Side-chain edits to a nanobody directed at holo-[acyl-carrier-protein] synthase

The target was bacterial holo-[acyl-carrier-protein] synthase.

Target sequence: MTRQVRGIGVDVVDLARFAETLERTPGIRERLFTGDERDLPLESLAGRFAAKEALVKALRGSHGLSWTDVEVVVDDRGAPSFRLFGPARDRCDQLGVTALHLSISHDTTVATAFVVAEEG

Starting nanobody, numbered sequentially rather than by an antibody scheme: QWQLVESGGGLVQAGGSLRLSCTASGFTVGLAYMGWYRQTAGNEREWVAFIKPFGRTDYADSVKGRFTISRDNAKNTVYLQMNSLKPEDTAVYYCAATSGMALEGAEDMEYWGQGTPVTVSS

Structure prediction before any mutation:
Amino acid sequence: MTRQVRGIGVDVVDLARFAETLERTPGIRERLFTGDERDLPLESLAGRFAAKEALVKALRGSHGLSWTDVEVVVDDRGAPSFRLFGPARDRCDQLGVTALHLSISHDTTVATAFVVAEEG
Amino acid sequence: QWQLVESGGGLVQAGGSLRLSCTASGFTVGLAYMGWYRQTAGNEREWVAFIKPFGRTDYADSVKGRFTISRDNAKNTVYLQMNSLKPEDTAVYYCAATSGMALEGAEDMEYWGQGTPVTVSS
Repeated sequence: MTRQVRGIGVDVVDLARFAETLERTPGIRERLFTGDERDLPLESLAGRFAAKEALVKALRGSHGLSWTDVEVVVDDRGAPSFRLFGPARDRCDQLGVTALHLSISHDTTVATAFVVAEEG
Repeated sequence: QWQLVESGGGLVQAGGSLRLSCTASGFTVGLAYMGWYRQTAGNEREWVAFIKPFGRTDYADSVKGRFTISRDNAKNTVYLQMNSLKPEDTAVYYCAATSGMALEGAEDMEYWGQGTPVTVSS
């Protein structure tokens, strides 16, 4: 079995713009984040938004996926990964994607995320 | 039910400007991915511009620097300001939205307006 890169995605979120939008747009947390995600600190939410954007790029489309079909979870060592529900899981199956890799980084002005989707 | 109504299309001379409007009902434009697409006879719909929930915008290369997408949450309306129009911009322009995640492809959009025709004469 030969593993190959199926797709990659990168996204960058400006923290100041992200914070402003969260403050000015009622309901946006509930729209974009699962119950387990939505009360996280600003930088964590920005990183998760960047991760979900990067995932859509790595999958080469969303096909109507909702934001809450994708959840970023963190293991005991702080490493992020995806938990996929419903349509997001089905899309990965349709594409032949066998693994998703996620890295999230923060700095004072931005959060960034990088996603690799594998096949094989 | 979600509805999108475009307006502002018409006939304009090359080099001129138009501002398209897309008024939404049944949802809040600030919570959705919103985009503009255009279609000429016999062709598939072409992506023109997006505005994302956190205000980031993106444009097709053919319109960068000439078109600007914007949003007015108080009026629940998305705009496309089209400047320096060229005859090749002639098309029917559609507003589109999804509550989900999206990329540039038309297949990602759940809801579409009826379209507003734009004709740019030389």

Each effect reported here, like each structure, rests on computational prediction rather than measurement.

1. The first candidate carried S99E in the binder's CDR3, where Ser99 only grazed target Arg31 and Trp67. According to the model, the edit probably raised affinity, and the candidate became the baseline. Glu99 lay against Arg31 and formed a salt bridge with it, while binder Leu31 also gained contact with that arginine. The longer side chain likely helped by reaching a residue that serine could hardly engage.

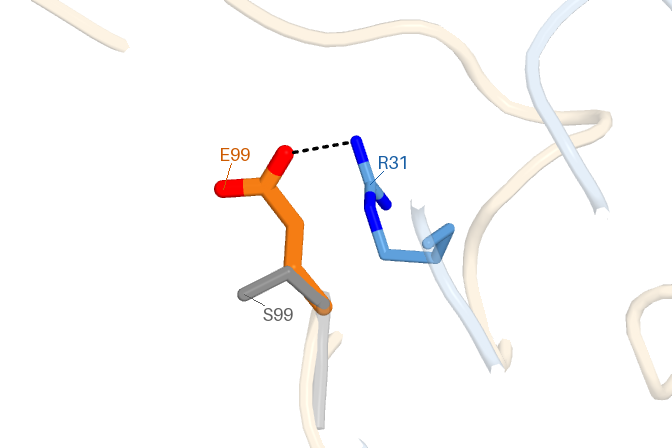
S99E beside target Arg31, with the old side chain in gray, the new one in orange and the target in blue. The close-ups each come from a single predicted structure, whose polar contacts are dashed; the description keeps to bonds found in a majority of the models.

2. L103D replaced a CDR3 leucine that rested on target Val56, Lys57, Arg60 and Gly61. The prediction suggested little effect on binding, and the baseline stood. Asp103 packed only against Val56 but hydrogen-bonded to the Gly61 backbone. The leucine's wider contact apparently contributed little that was indispensable.

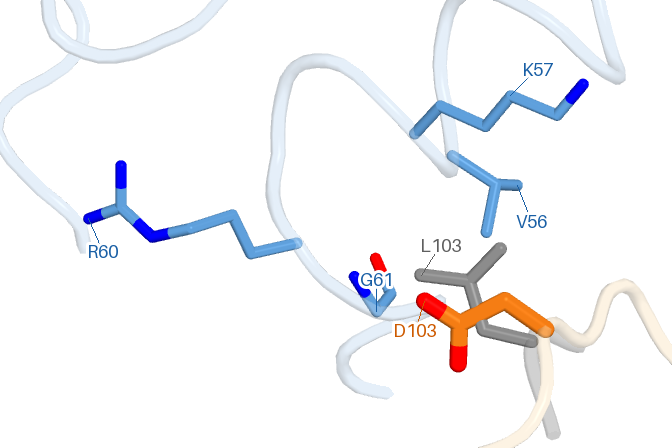
L103D with target Val56, Lys57, Arg60 and Gly61.

3. E99Y exchanged the glutamate paired with target Arg31 for tyrosine. It would seem that predicted affinity stayed about where it was, so Glu99 was retained. Tyr99 gave up the salt bridge but still lay against Arg31 and added a backbone hydrogen bond to target Trp67, while binder Leu31 lost its packing with Arg31. Reaching the arginine may therefore have mattered more than charge, or the new bond may have offset the losses.

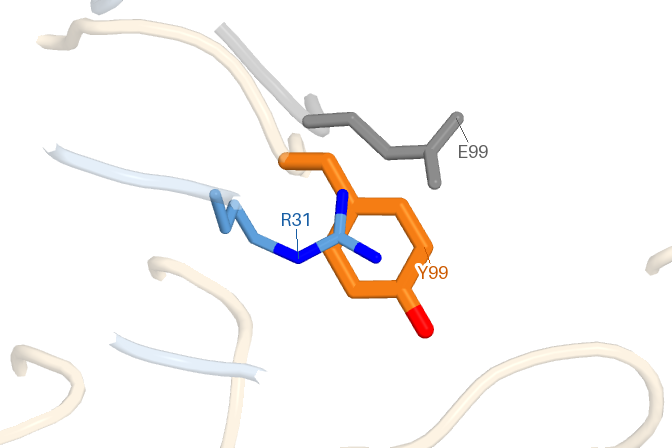
E99Y with target Arg31.

4. G55D in CDR2 and G105P in CDR3 replaced two glycines, neither in consistent contact with the target. In the predicted complex, the pair made the binder much stickier toward the target, and both edits entered the baseline. Pro105 met target Gly61 and binder Leu31 reached target Gly27, while Asp55 had no regular partner in this structure. Replacing flexible glycines may have steadied the loops, but neither edit could be credited separately.

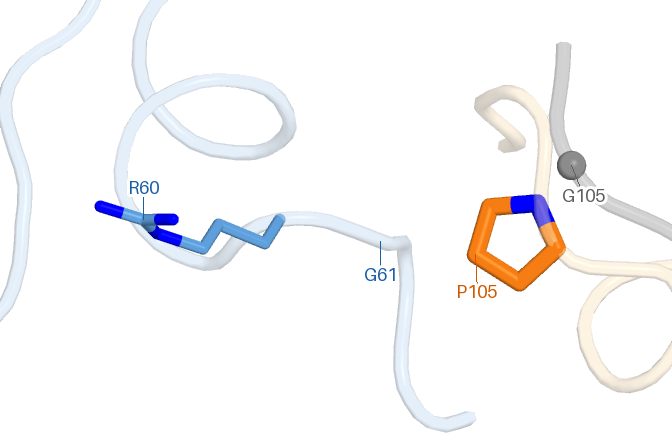
G105P with target Arg60 and Gly61.

5. L31M was combined with D108Y. In CDR1, Leu31 had touched target Thr25, Gly27, Ile28 and Arg31; in CDR3, Asp108 had lain against target Gly61 and Ser62, hydrogen-bonding to the serine's backbone and side chain. The predicted outcome was a large loss of affinity, and both edits were dropped. Met31 kept the same neighbours but lost a backbone hydrogen bond to Arg31. Tyr108 bonded to the Gly61 backbone and touched target His63, leaving Ser62, and binder Gly100 and Met101 lost backbone bonds to target Trp67 and Ser62, respectively. Disruption of this CDR3 network was a plausible cause, although the edits were not separated.

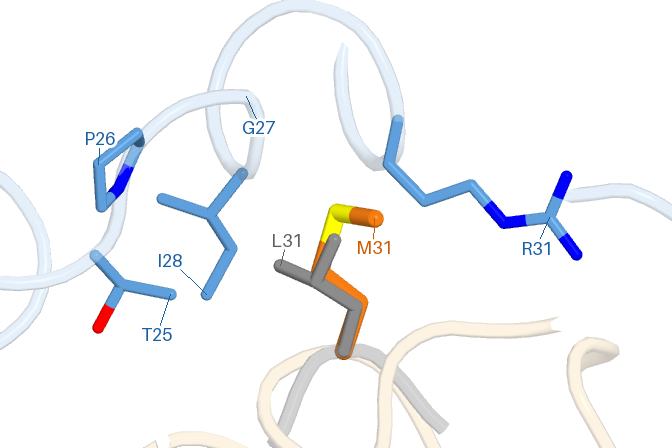
L31M with target Thr25, Pro26, Gly27, Ile28 and Arg31.

6. L31F put an aromatic ring in place of the leucine lying between target Thr25 and Arg31. By the model's estimate, it probably lowered affinity, and Leu31 stayed. Phe31 touched target Ile28 and Arg31 but lost Thr25, Gly27 and the backbone bond to Arg31, and binder Phe54 parted from target Leu22. The rigid ring presumably followed this surface less closely than leucine did.

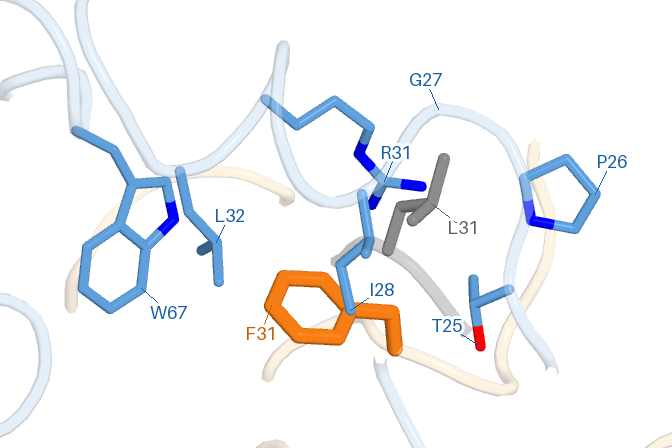
L31F with target residues including Thr25, Gly27, Ile28 and Arg31.

7. D108H altered the aspartate that touched target Gly61 and hydrogen-bonded to Ser62. In the prediction it appeared to hurt binding severely, and it was not kept. His108 touched only target His63, and binder Gly100 lost its backbone bond to target Trp67. As tyrosine had also abandoned Ser62, a small carboxylate seemed especially suited to accepting hydrogen bonds from this target loop.

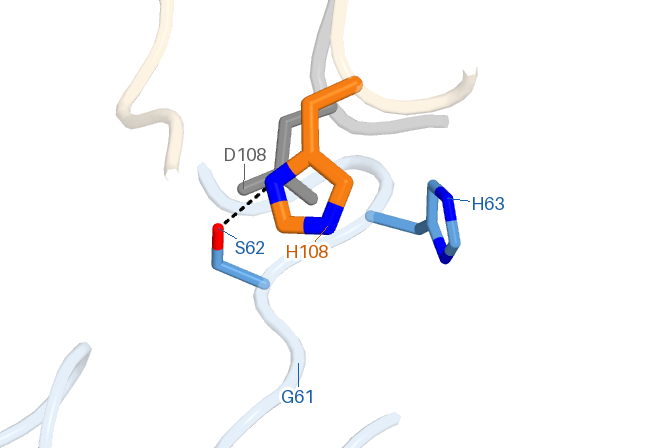
D108H with target Gly61, Ser62 and His63.

8. G100A added a methyl group to the CDR3 glycine whose backbone bonded to target Trp67. This appeared to leave computed affinity far lower, and the baseline was unchanged. Ala100 lost the bond and merely brushed target Leu65 and Trp67, while binder Asp108 lost much of its hold on target Gly61 and Ser62. Glycine probably allowed a close approach or backbone shape on which the rest of the loop depended.

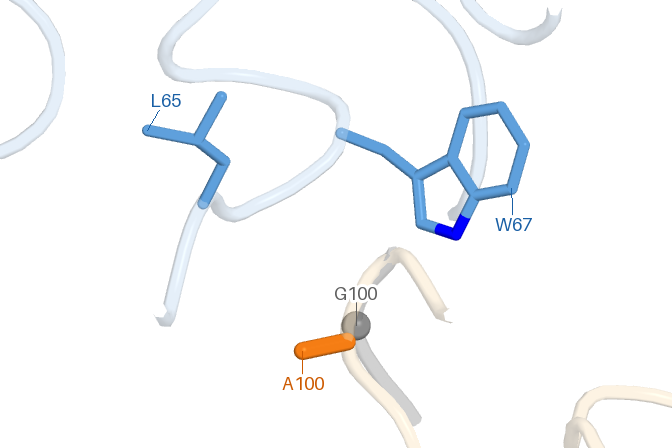
G100A with target Leu65 and Trp67.

9. M101V shortened a CDR3 methionine that sat among target Lys52, Val56, Leu65, Ser66 and Trp67, with backbone bonds to Ser62 and Leu65. As modelled, the binder became far less sticky, and the edit was discarded. Val101 kept Val56, Trp67 and the Ser62 bond but none of the rest, and the salt bridge from binder Lys52 to target Glu53 disappeared. Valine was probably too short to fill the pocket.

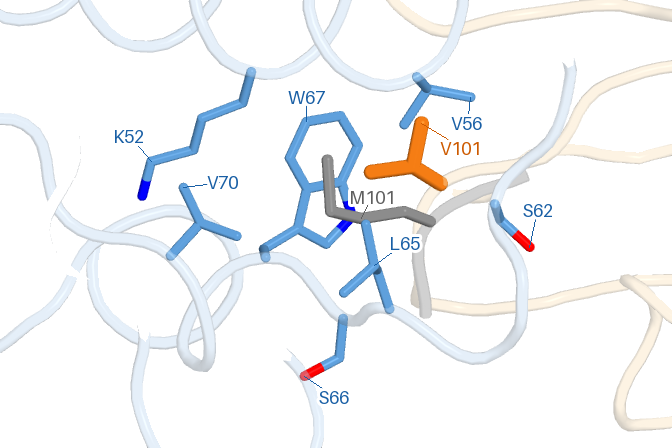
M101V with target residues including Lys52, Val56, Leu65 and Trp67.

10. Y33W and F54W were made together. Tyr33 in CDR1 had hydrogen-bonded to target Glu53 and leaned on Trp67, while Phe54 in CDR2 had contacted target Phe18, Thr21, Leu22, Ile28, Leu32 and Phe49. For this pair the prediction was a loss of affinity, and neither was adopted. Trp33 made no lasting contact, and Trp54 touched only Thr21, Phe49 and Trp67. The larger rings seemed to fit poorly, though either edit could have caused the decline.

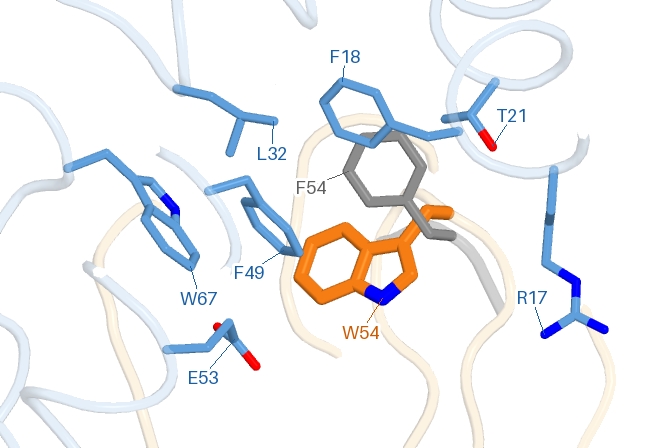
F54W with target residues including Phe18, Thr21, Phe49 and Trp67.

11. M101L placed leucine where methionine met target Lys52, Val56, Leu65, Ser66 and Trp67. The model indicated that affinity probably fell, so Met101 remained. Leu101 reached the same residues and kept the backbone bond to target Ser62, lacking only the one to Leu65. So small a change in contacts explained the result only partly; the flexible, unbranched methionine may simply have fitted more snugly.

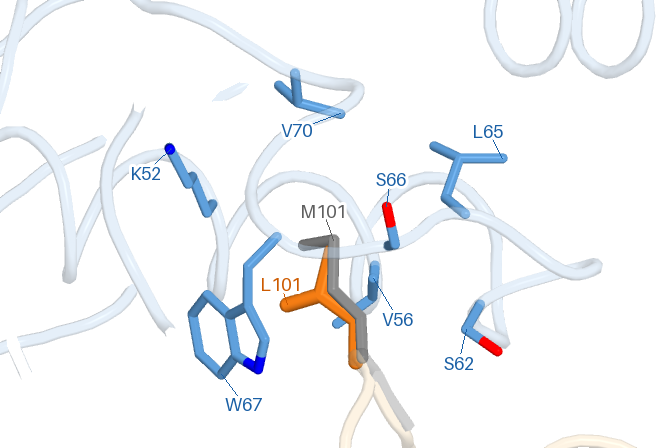
M101L with target residues including Val56, Ser62, Leu65 and Trp67.

12. L31Y and M101Y introduced tyrosines at the leucine beside target Gly27 and Ile28 and at the methionine beside target Val56 and Trp67. Together they seemed to impair predicted binding greatly, and both were set aside. Tyr31 lost Gly27 and the bond to target Arg31. Tyr101 kept the methionine's packing partners but lost the backbone bonds to target Ser62 and Leu65. Binder Asp55 gained a salt bridge to target Arg24, but excess bulk at either edited site may have outweighed it.

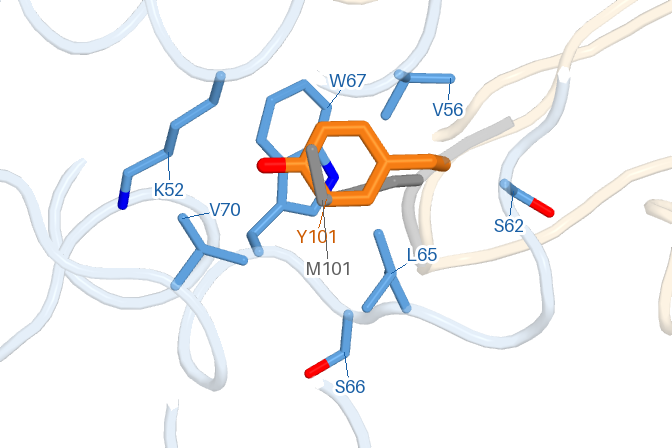
M101Y with target residues including Lys52, Val56, Ser62 and Trp67.

13. Y33R and F54M replaced the tyrosine touching target Glu53 and Trp67 and the phenylalanine in the hydrophobic patch around target Phe18 and Phe49. Modelled affinity appeared to end up lower, and the baseline held. Arg33 formed a salt bridge with Glu53 but lost Trp67. Met54 gained packing and a backbone bond with target Arg17 but lost Leu22, Ile28 and Leu32. The new polar contacts apparently did not repay the loss of aromatic packing, though each edit's share was unresolved.

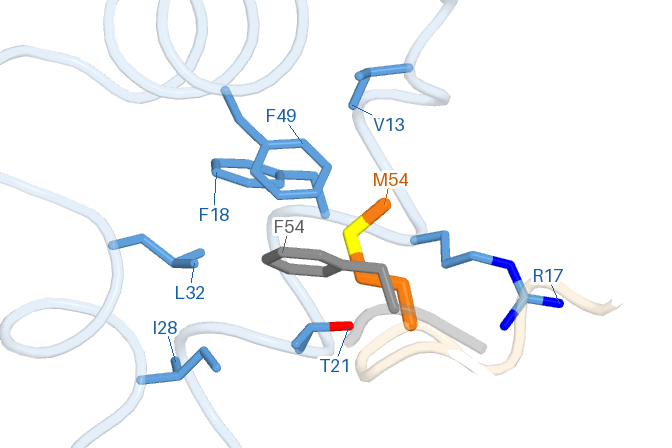
F54M with target residues including Arg17, Phe18, Thr21 and Phe49.

14. L31V trimmed the leucine that contacted target Thr25, Gly27, Ile28 and Arg31. In the computed complex this rendered the binder less sticky, and leucine was kept. Val31, like phenylalanine, packed only against Ile28 and Arg31 and lacked the backbone bond. With both a smaller and a larger residue faring worse, the site seemed to select for shape as well as hydrophobicity.

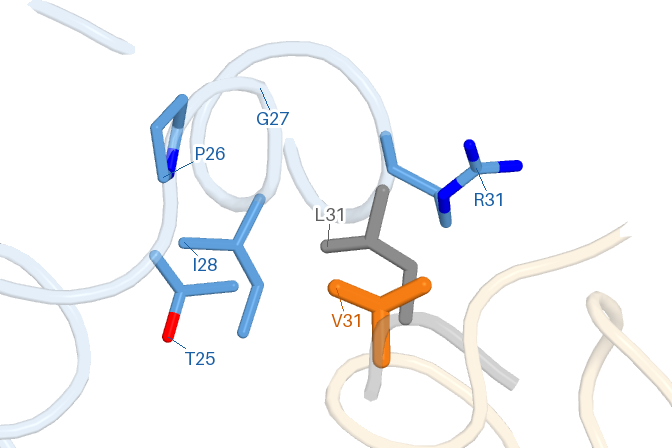
L31V with target Thr25, Pro26, Gly27, Ile28 and Arg31.

15. P53F replaced a CDR2 proline that only skimmed target Ile28 and Phe49. The predicted result was a gain of affinity, and the edit joined the baseline. Phe53 settled against target Ile28, Leu32, Phe49 and Trp67. Binder Phe54 gained target Arg17 and lost Leu22, binder Leu31 stopped packing against target Arg31, and binder Arg56 no longer lay near the like-charged target Lys57. The ring most likely helped by covering hydrophobic surface that proline had left unused.

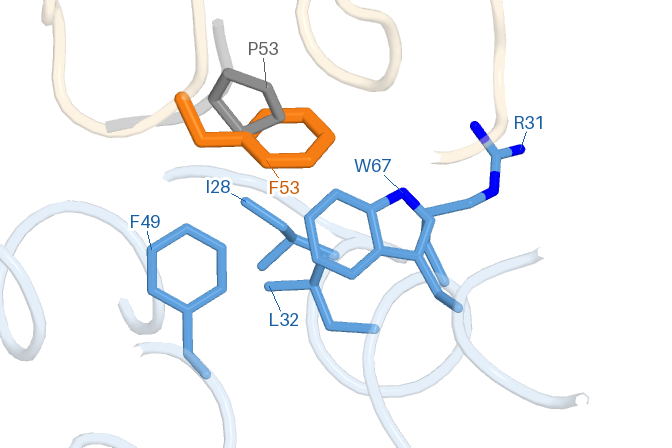
P53F with target Ile28, Arg31, Leu32, Phe49 and Trp67.

16. M101V was next made in the Phe53 baseline, where methionine still touched target Lys52, Val56, Leu65, Ser66 and Trp67. Per the model, it probably reduced affinity, and it was not carried forward. Valine again kept only Val56, Trp67 and the backbone bond to target Ser62, and binder Leu31 lost target Gly27. The penalty was milder than before, but the pocket still appeared underfilled.

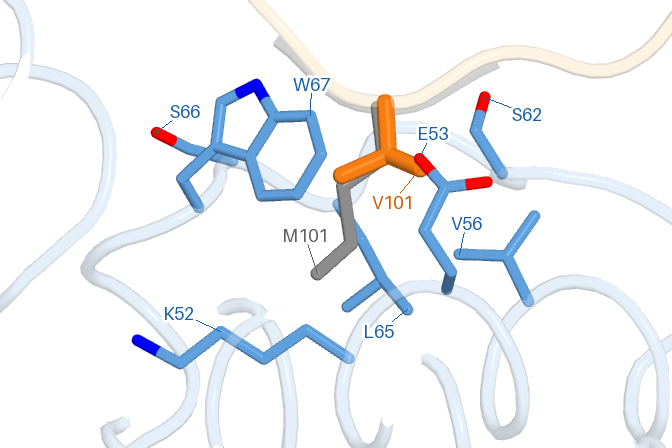
M101V with target residues including Lys52, Glu53, Val56 and Trp67.

17. L103D was also revisited, with the leucine still against target Val56, Lys57, Arg60 and Gly61. The edit looked roughly neutral for predicted binding, and Leu103 stayed. This time Asp103 made only glancing contact with Val56 and Lys57. That so much packing could go without evident cost suggested that the position bore little of the load.

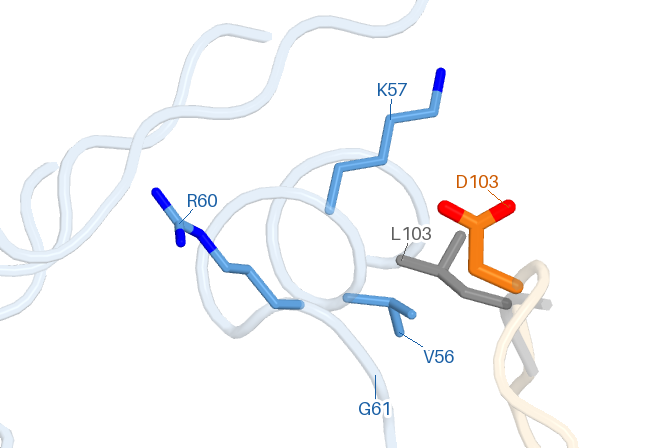
L103D with target Val56, Lys57, Arg60 and Gly61.

18. M101W put tryptophan into the methionine's pocket, lined by target Lys52, Val56, Leu65, Ser66 and Trp67. It would seem that this left predicted affinity much lower, and methionine was retained. Trp101 lost Ser66 but added packing with target Ser62 and Val70 and kept the backbone bond to Ser62. These contacts did not account for the drop; the bulky indole may have crowded the site.

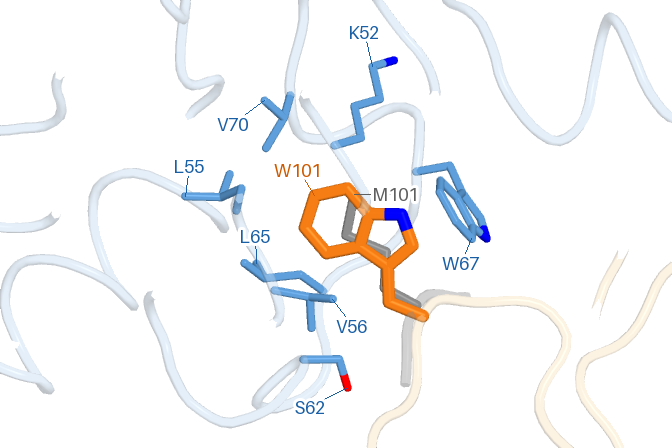
M101W with target residues including Val56, Ser62, Trp67 and Val70.

The best design was candidate 15, which carried P53F, G55D, S99E and G105P. It was predicted to bind far better than the starting nanobody, and its interface was modelled with confidence.

Final sequence: QWQLVESGGGLVQAGGSLRLSCTASGFTVGLAYMGWYRQTAGNEREWVAFIKFFDRTDYADSVKGRFTISRDNAKNTVYLQMNSLKPEDTAVYYCAATEGMALEPAEDMEYWGQGTPVTVSS

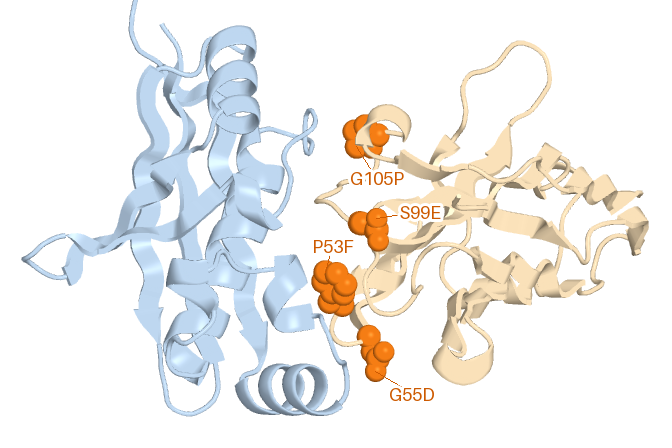
The whole final complex, with the target in pale blue, the binder in pale orange and the side chains that differ from the start as orange spheres.

Taken together, the predictions favored a binder that covered the target's hydrophobic helical surface with closely fitted side chains. Binder Phe53 lay on target Ile28, Leu32, Phe49 and Trp67, binder Phe54 on target Arg17, Phe18, Thr21 and Phe49, and binder Leu31 on target Gly27 and Ile28. In CDR3, they favored a flexible methionine at 101 for the pocket by target Val56 and Trp67, glycine at 100 for the backbone bond to Trp67, and aspartate at 108 for hydrogen bonds to target Ser62. Position 99 did best with a side chain long enough to reach target Arg31, whether glutamate or tyrosine.

Binder Asp55 and Pro105 were favored as a pair, and in the final model Asp55 formed a salt bridge with target Arg24. Binder Tyr33, Lys52 and Arg56 complemented target Glu53, with Arg56 also reaching Asp11, although none of these was edited alone. Position 103 tolerated either leucine or aspartate. The predictions argued against shrinking or enlarging Leu31, branched or aromatic residues at 101, even a methyl group at 100, rings at 108, and either joint replacement tried for Tyr33 and Phe54.